Design review of a minibinder against an Acidobacteriota twin-arginine translocation signal protein

The target is the twin-arginine translocation signal domain-containing protein from an Acidobacteriota bacterium, possibly a single domain of it.

Target sequence: MQPITRRKFSQIISAAGLAGTALLETMYAEMQDAGGISLESVRSFLALSGTKVQDDQIVSVQASLERALDSMKRIRDRTVPQNREPAVIFRVRR

Starting binder: MSENEEKIITIIIIFIGLILLPEIIEEYREQGLNPEEYMDEIMDITYDEAEKIAEEIMEEEKKQQ

In silico complex, binder last:
Amino acid sequence: MQPITRRKFSQIISAAGLAGTALLETMYAEMQDAGGISLESVRSFLALSGTKVQDDQIVSVQASLERALDSMKRIRDRTVPQNREPAVIFRVRR
Amino acid sequence: MSENEEKIITIIIIFIGLILLPEIIEEYREQGLNPEEYMDEIMDITYDEAEKIAEEIMEEEKKQQ
């Protein structure tokens, strides 16, 4: 299954730049402060990605983005160095 | 897969990609590599990881319906 091409993915990610970084920081802050991202942030991301969804899907998108943030927080917590000498795992590349 | 599901997984792939890209770039820098020389490889890795995570998220959502 290929819902988006690699080329289109790269174009969107490259074009997002600082705006994408700022939006992510906002969303992380909303998760910490309110326990969930705002619909305003969801709409901003949809505009950045060039994707439109029907109004009845906005809440589903919100839930999926929140789940993604939780998943990435769990990954970061495992790989972030602590005060003691934690193991550092190198990714293997072809 | 329905048209709406394709849109949602696309949104998630892009979202995860935005989170992962700077982390993968920093991994290259920590190893002493210049990310600009490896950007094609970095983008491929970012896409593959983002797609994998997005599929896991979508599968979890289906189980809860």

Every structure and outcome here is a computed view of the interface, and none is a laboratory measurement.

Mutant 1. I19T/Y28R is predicted to bind about as well as its parent, the starting design, and is not kept. In the binder's first helix, Ile19 lies against target Leu24 and Met72. Threonine gives up Leu24 but hydrogen-bonds to target Tyr28 and reaches Arg76, while the binder's new Arg28 finds target Ile89. The gains and losses may simply cancel.

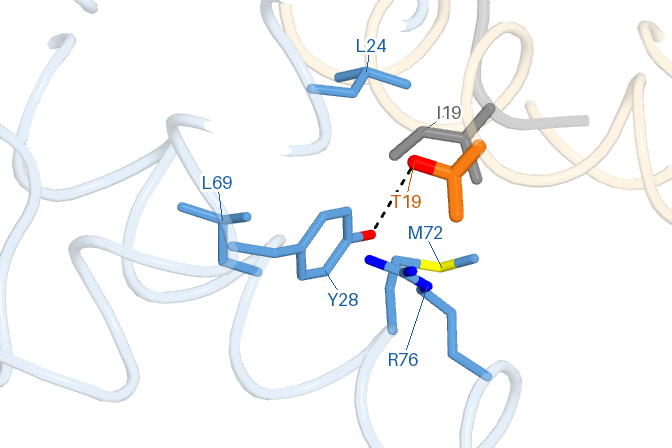
I19T beside target Leu24, Tyr28, Met72 and Arg76, with the old side chain gray, the new one orange and target residues blue. In every panel, a dashed line is a polar contact in that particular model; some don't hold up in repeat predictions, and the text doesn't count them.

Mutant 2. T10F/I11Y/G17F underperforms badly in silico, and no reliable complex emerges. In the parent, Thr10 hydrogen-bonds to the backbone of target Pro3, Ile11 nestles among target Phe45, Leu46, Thr51 and Val61, and Gly17 grazes target Phe9 and Ile13. Three added rings probably overcrowd this face of the first helix, though none can be blamed alone.

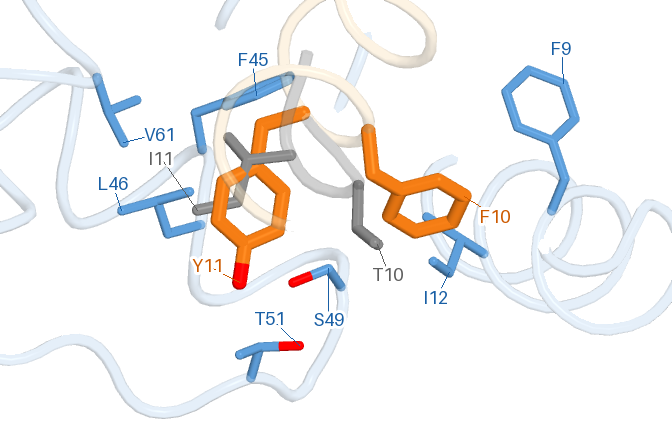
T10F and I11Y with target Phe9, Phe45, Leu46, Thr51 and Val61.

Mutant 3. K7R/L21I/Y47M leaves predicted affinity about level, and the parent stays. Arg7 exchanges the lysine's hydrogen bond to the backbone of target Lys52 for contact with Val53, and Ile21 meets target Ile13 as leucine does. On the second helix, Met47 loses the tyrosine's bond to the backbone of target Ile4 but lies along Ile4, Thr5, Arg6 and Phe9. Neither hydrogen bond appears essential.

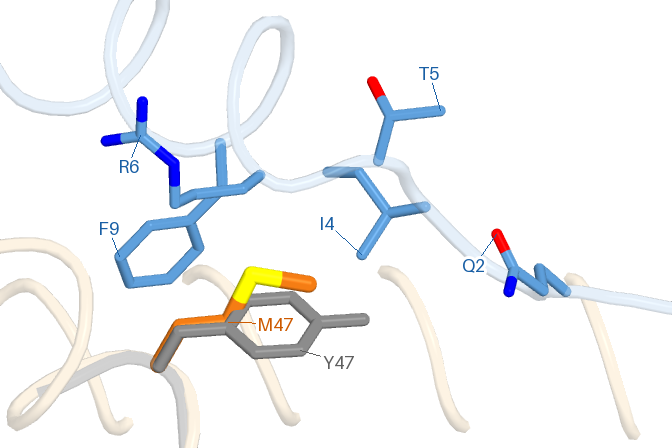
Y47M next to target Ile4, Thr5, Arg6 and Phe9.

Mutant 4. M1L/Y47L is predicted to be harmless but offers no reason to replace the parent. Binder residue 1 stays clear of the target either way. Leu47 still covers target Arg6 and Phe9, without the bond to Ile4. Arg6 loses its salt bridge to binder Asp48 and gains one to Asp40, suggesting that it can use more than one nearby acid.

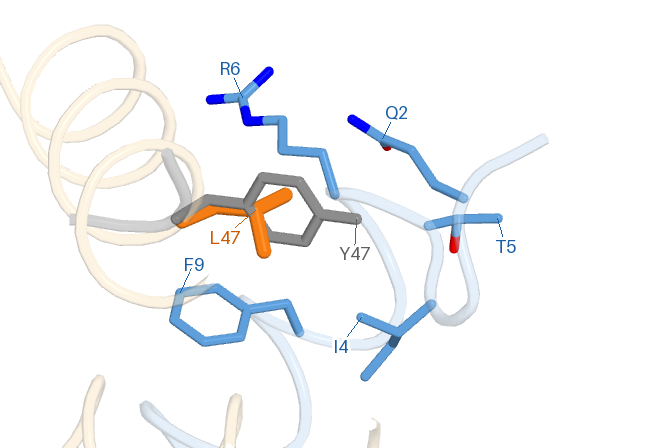
Y47L with target Ile4, Arg6 and Phe9.

Mutant 5. I24W/Q31M performs like the parent in silico and is set aside. Binder Ile24 has no lasting partner, whereas tryptophan reaches Phe90 and Val92 near the target's C-terminus. Met31 loses the glutamine's faint contact with target Arg93. Extra hydrophobic contact with this end of the target seems to earn little.

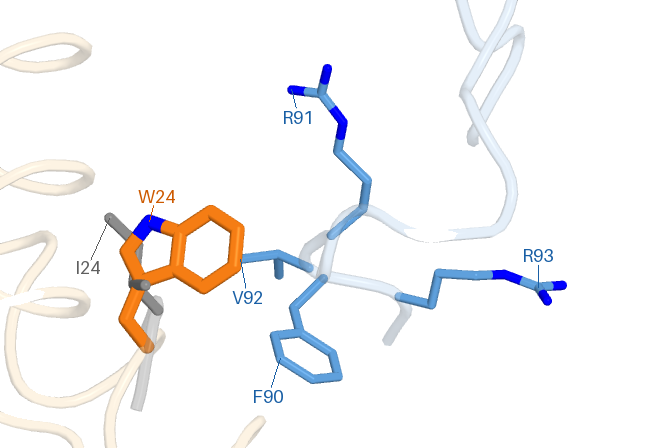
I24W near target Phe90 and Val92.

Mutant 6. With I12N/I24D/Y47M, predicted affinity is again essentially unchanged, so the parent holds. Binder Asn12 hydrogen-bonds to target Ser64, which the isoleucine only rests against, and a polar partner makes sense for a serine. Asp24 forms a new salt bridge with target Arg84, and Met47 sits as in mutant 3. The added polar pairs may only repay the cost of displacing water.

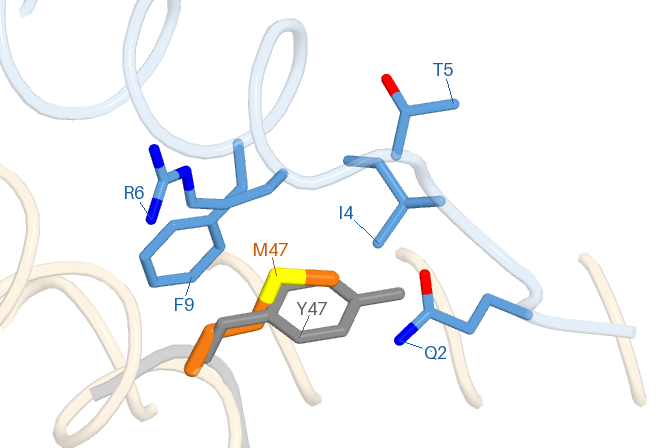
Y47M alongside target Ile4, Thr5, Arg6 and Phe9.

Mutant 7. E27R/Y47Q is predicted to be neutral and is not carried forward. Reversing the charge at binder position 27 replaces a salt bridge to target Arg93 with contact against Phe90, so that bridge looks dispensable. Gln47 reproduces the tyrosine's role, bonding to the backbone of target Ile4 and lying against Arg6 and Phe9 without needing a ring.

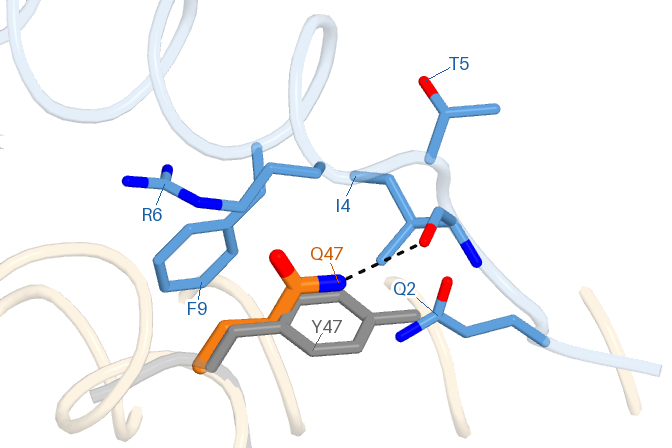
Y47Q beside target Ile4, Arg6 and Phe9.

Mutant 8. L18K/E27N/E61F is predicted to bind worse than the parent and is dropped. Leu18 occupies a greasy patch formed by target Ile13, Leu24 and Phe45. Lysine loses Phe45, picks up Ala16 and brings a charge into nonpolar surroundings, a plausible penalty. However, Asn27 also trades target Arg93 for Val80, Phe61 forfeits the glutamate's polar bonds to target Ser64 and Arg67, and the binder shifts position, so the cause is not isolated.

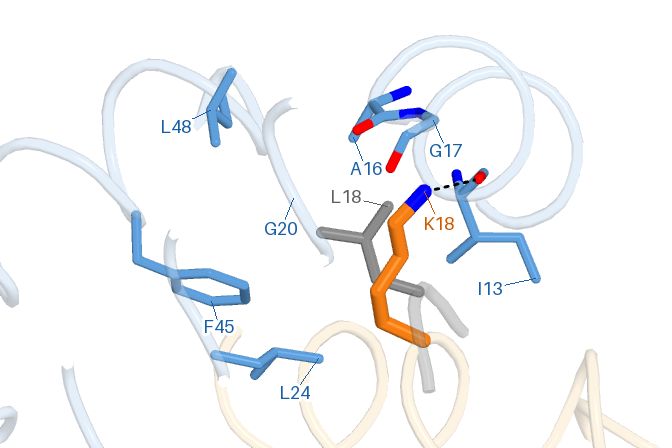
L18K among target Ile13, Ala16, Leu24 and Phe45.

Mutant 9. L21G/E61I outperforms the parent in silico and takes its place. Late in the second helix, Ile61 rests against target Ser64 and Arg67 in place of the glutamate's hydrogen bond and salt bridge. It stays in closer touch than the phenylalanine of mutant 8, perhaps by fitting along the arginine's aliphatic stem. Gly21 gives up target Ile13, while binder Leu18 gains target Leu48 and binder Ala50 gains Phe9. These contacts do not reveal which edit helps.

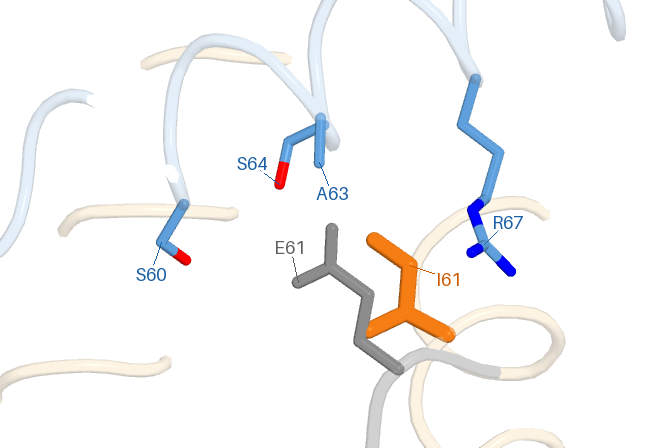
E61I with target Ser64 and Arg67.

Mutant 10. For I13W/I14R/M43Y, predicted affinity is far lower, and the binder finds no dependable placement. In the parent, Ile13 touches target Phe9, Met43 lies over target Ser10 and Ile13, and Ile14 sits among target Ile4, Ile12, Phe45 and Ser49. An arginine in that largely nonpolar pocket is a likely problem, although the two new rings may also crowd the target's first helix. The parent remains.

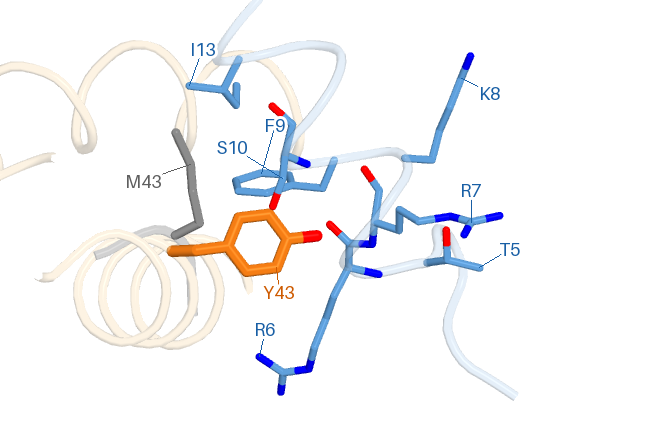
M43Y, laid over the parent's pose, near target Arg6, Phe9, Ser10 and Ile13.

Mutant 11. F15H/Y47S is predicted to be very harmful, yields no trustworthy complex and is discarded. Binder Phe15 fills a hydrophobic pocket lined by target Leu24, Met27, Phe45, Leu65, Ala68 and Leu69, a poor home for a smaller, polar histidine. Position 47 accepts several replacements, which points suspicion at F15H. Still, serine is shorter than all of them and may leave target Arg6 and Phe9 uncovered.

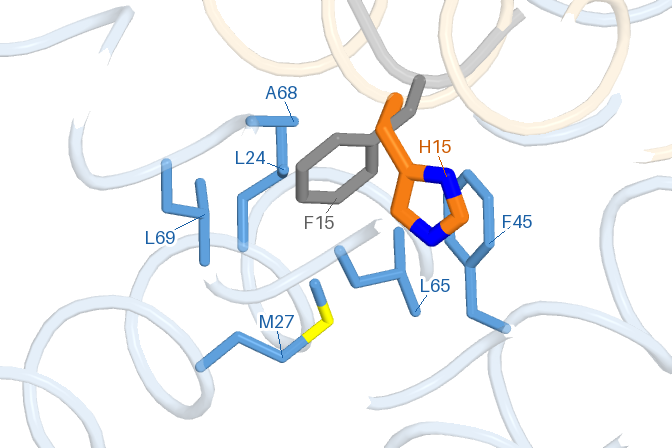
F15H with target Leu24, Met27, Phe45, Leu65, Ala68 and Leu69.

Mutant 12. L18F/G21F/E49L is predicted to bind better and becomes the parent. Phe18 keeps the leucine's partners, target Ile13, Phe45 and Leu48, and extends to Ile12, Ala16, Gly20 and Leu24. Phe21 restores contact with target Ile13, while Leu49 loses the glutamate's passing contact with target Val88. Fuller occupation of the nonpolar patch by Phe18 is the likeliest explanation, though that edit is never tested alone.

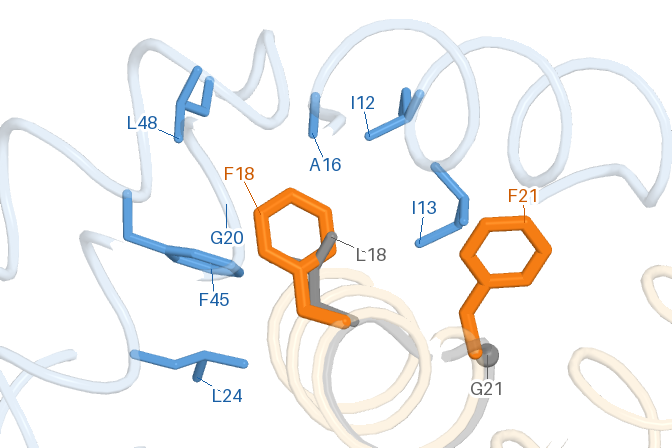
L18F and G21F among target Ile12, Ile13, Ala16, Gly20, Leu24, Phe45 and Leu48.

Mutant 13. E6Q/T10N raises predicted affinity, and both edits are carried forward in a new parent. They face the target's N-terminal loop. Asn10 replaces the threonine's hydrogen bond to the Pro3 backbone with bonds to the backbones of Gln2 and Ile4, a natural job for an amide that both donates and accepts. Gln6 settles against target Met1, Gln2 and Pro3, which the glutamate hardly engages, and binder Glu3 and Lys7 also gain target Met1. Together the edits appear to hold the loop more firmly.

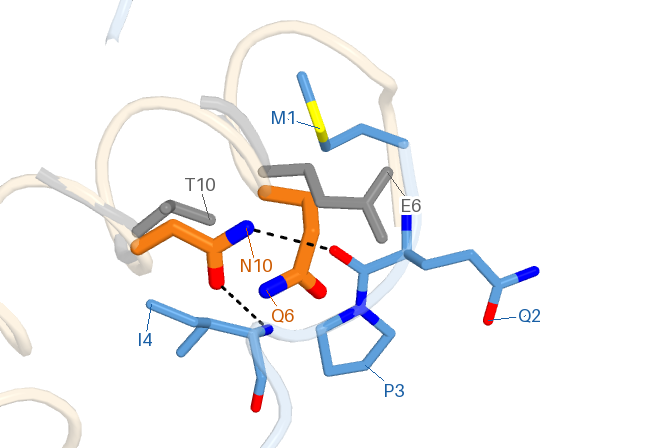
E6Q and T10N along target Met1, Gln2, Pro3 and Ile4.

Mutant 14. I11L/F15Y/L20M underperforms the parent by a wide margin in silico and is not kept. Leu11 retains the isoleucine's partners, and Met20 loses only a marginal contact with target Met72. Tyr15 keeps target Leu24, Met27, Phe45 and Leu69 but loses Leu65 and Ala68. A hydroxyl that this nonpolar pocket cannot accommodate would agree with the histidine result, although leucine's different shape at position 11 could contribute.

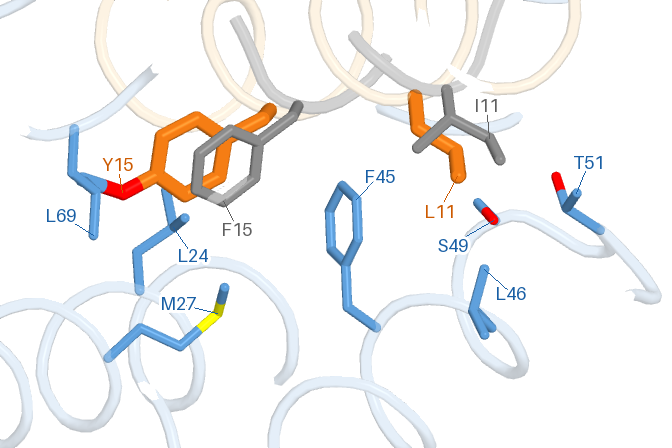
I11L and F15Y with target Leu24, Met27, Phe45, Leu46, Thr51 and Leu69.

Mutant 15. I8F/I11T/D44W is predicted to be harmful, so the parent stands. Phe8 firms up slight contacts with target Val61 and Ser64, but the smaller, polar Thr11 keeps only target Phe45, losing Leu46, Thr51 and Val61. Trp44 leans on target Arg6 where the aspartate forms a salt bridge, and binder Asp48 loses its bridge too. Either an underfilled pocket or an unpaired arginine could explain the decline.

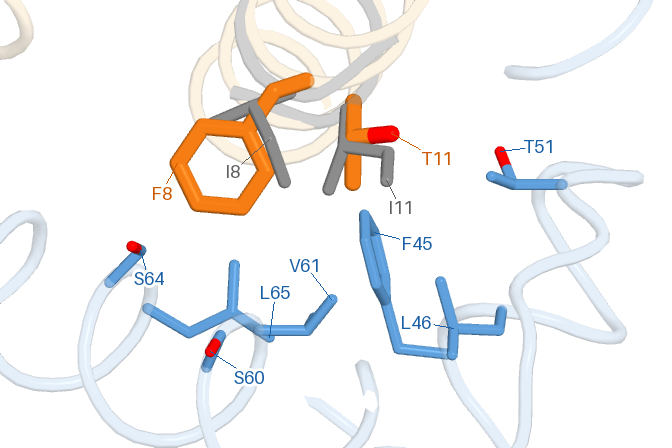
I8F and I11T near target Phe45, Leu46, Thr51, Val61 and Ser64.

Mutant 16. I13Y/M43V has much lower predicted affinity than the parent and is dropped. Binder Tyr13 keeps target Ile4 but exchanges Phe9 for Pro3. The shorter Val43 holds only target Ser10, losing Ile13 and Ser14. Binder Glu3 and Lys7 also let go of target Met1, and Gln6 of Gln2. The tyrosine may displace the N-terminal loop while the valine loosens the grip on the adjoining helix.

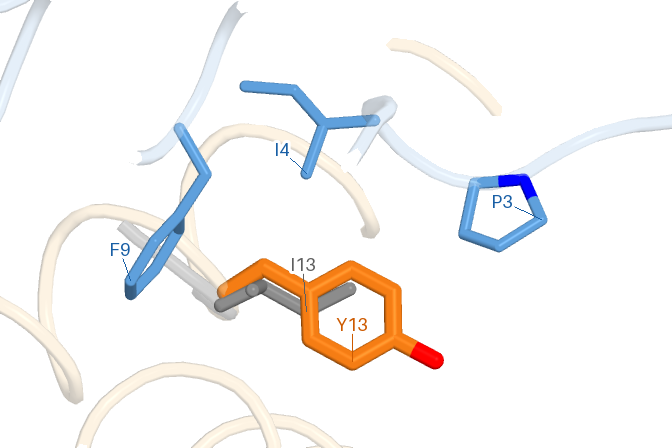
I13Y beside target Pro3, Ile4 and Phe9.

The best design is mutant 13, which differs from the start by E6Q/T10N/L18F/L21F/E49L/E61I. It is predicted to bind far better than the starting design, and its interface is modelled with confidence.

Final binder: MSENEQKIINIIIIFIGFILFPEIIEEYREQGLNPEEYMDEIMDITYDLAEKIAEEIMEEIKKQQ

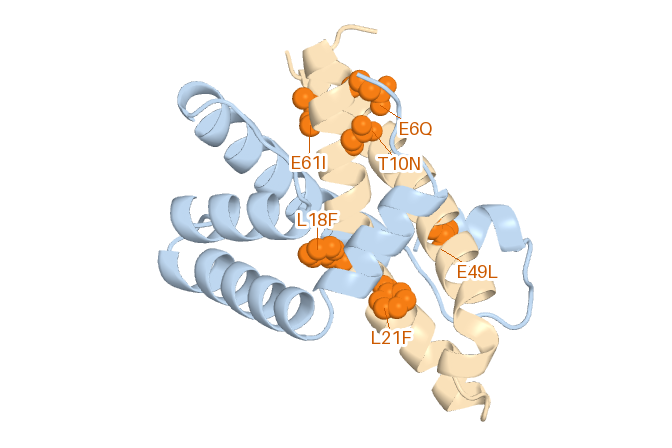
The whole final complex, with the target pale blue, the binder pale orange and side chains that differ from the start as orange spheres.

The predictions favor a binder whose first helix presents a closely fitted hydrophobic face, though positions are always tested in combination and individual roles are inferred. Phe15 belongs in the pocket around target Leu24, Met27, Leu65 and Leu69, and Phe18 on the patch around Ile13, Phe45 and Leu48. Isoleucine suits binder position 11, against target Leu46 and Val61, position 13, against Ile4 and Phe9, and position 14, against Ile4, Ile12 and Phe45. The target's N-terminal loop appears to prefer neutral amides at binder positions 6 and 10, with Asn10 bonding to its backbone.

On the second helix, the predictions favor a long, flexible Met43 over the target's first helix, acidic side chains near target Arg6 and isoleucine at position 61 beside Arg67. Position 47 accepts tyrosine, methionine, leucine or glutamine. New contacts toward the target's C-terminus, from binder positions 24, 27 and 28, bring no clear predicted gain. The changes to avoid are charges at binder positions 14 and 18, polar groups at 11 and 15, and bulky rings at 10, 11, 13, 17 and 43, all of which appear only in mutants predicted to bind worse.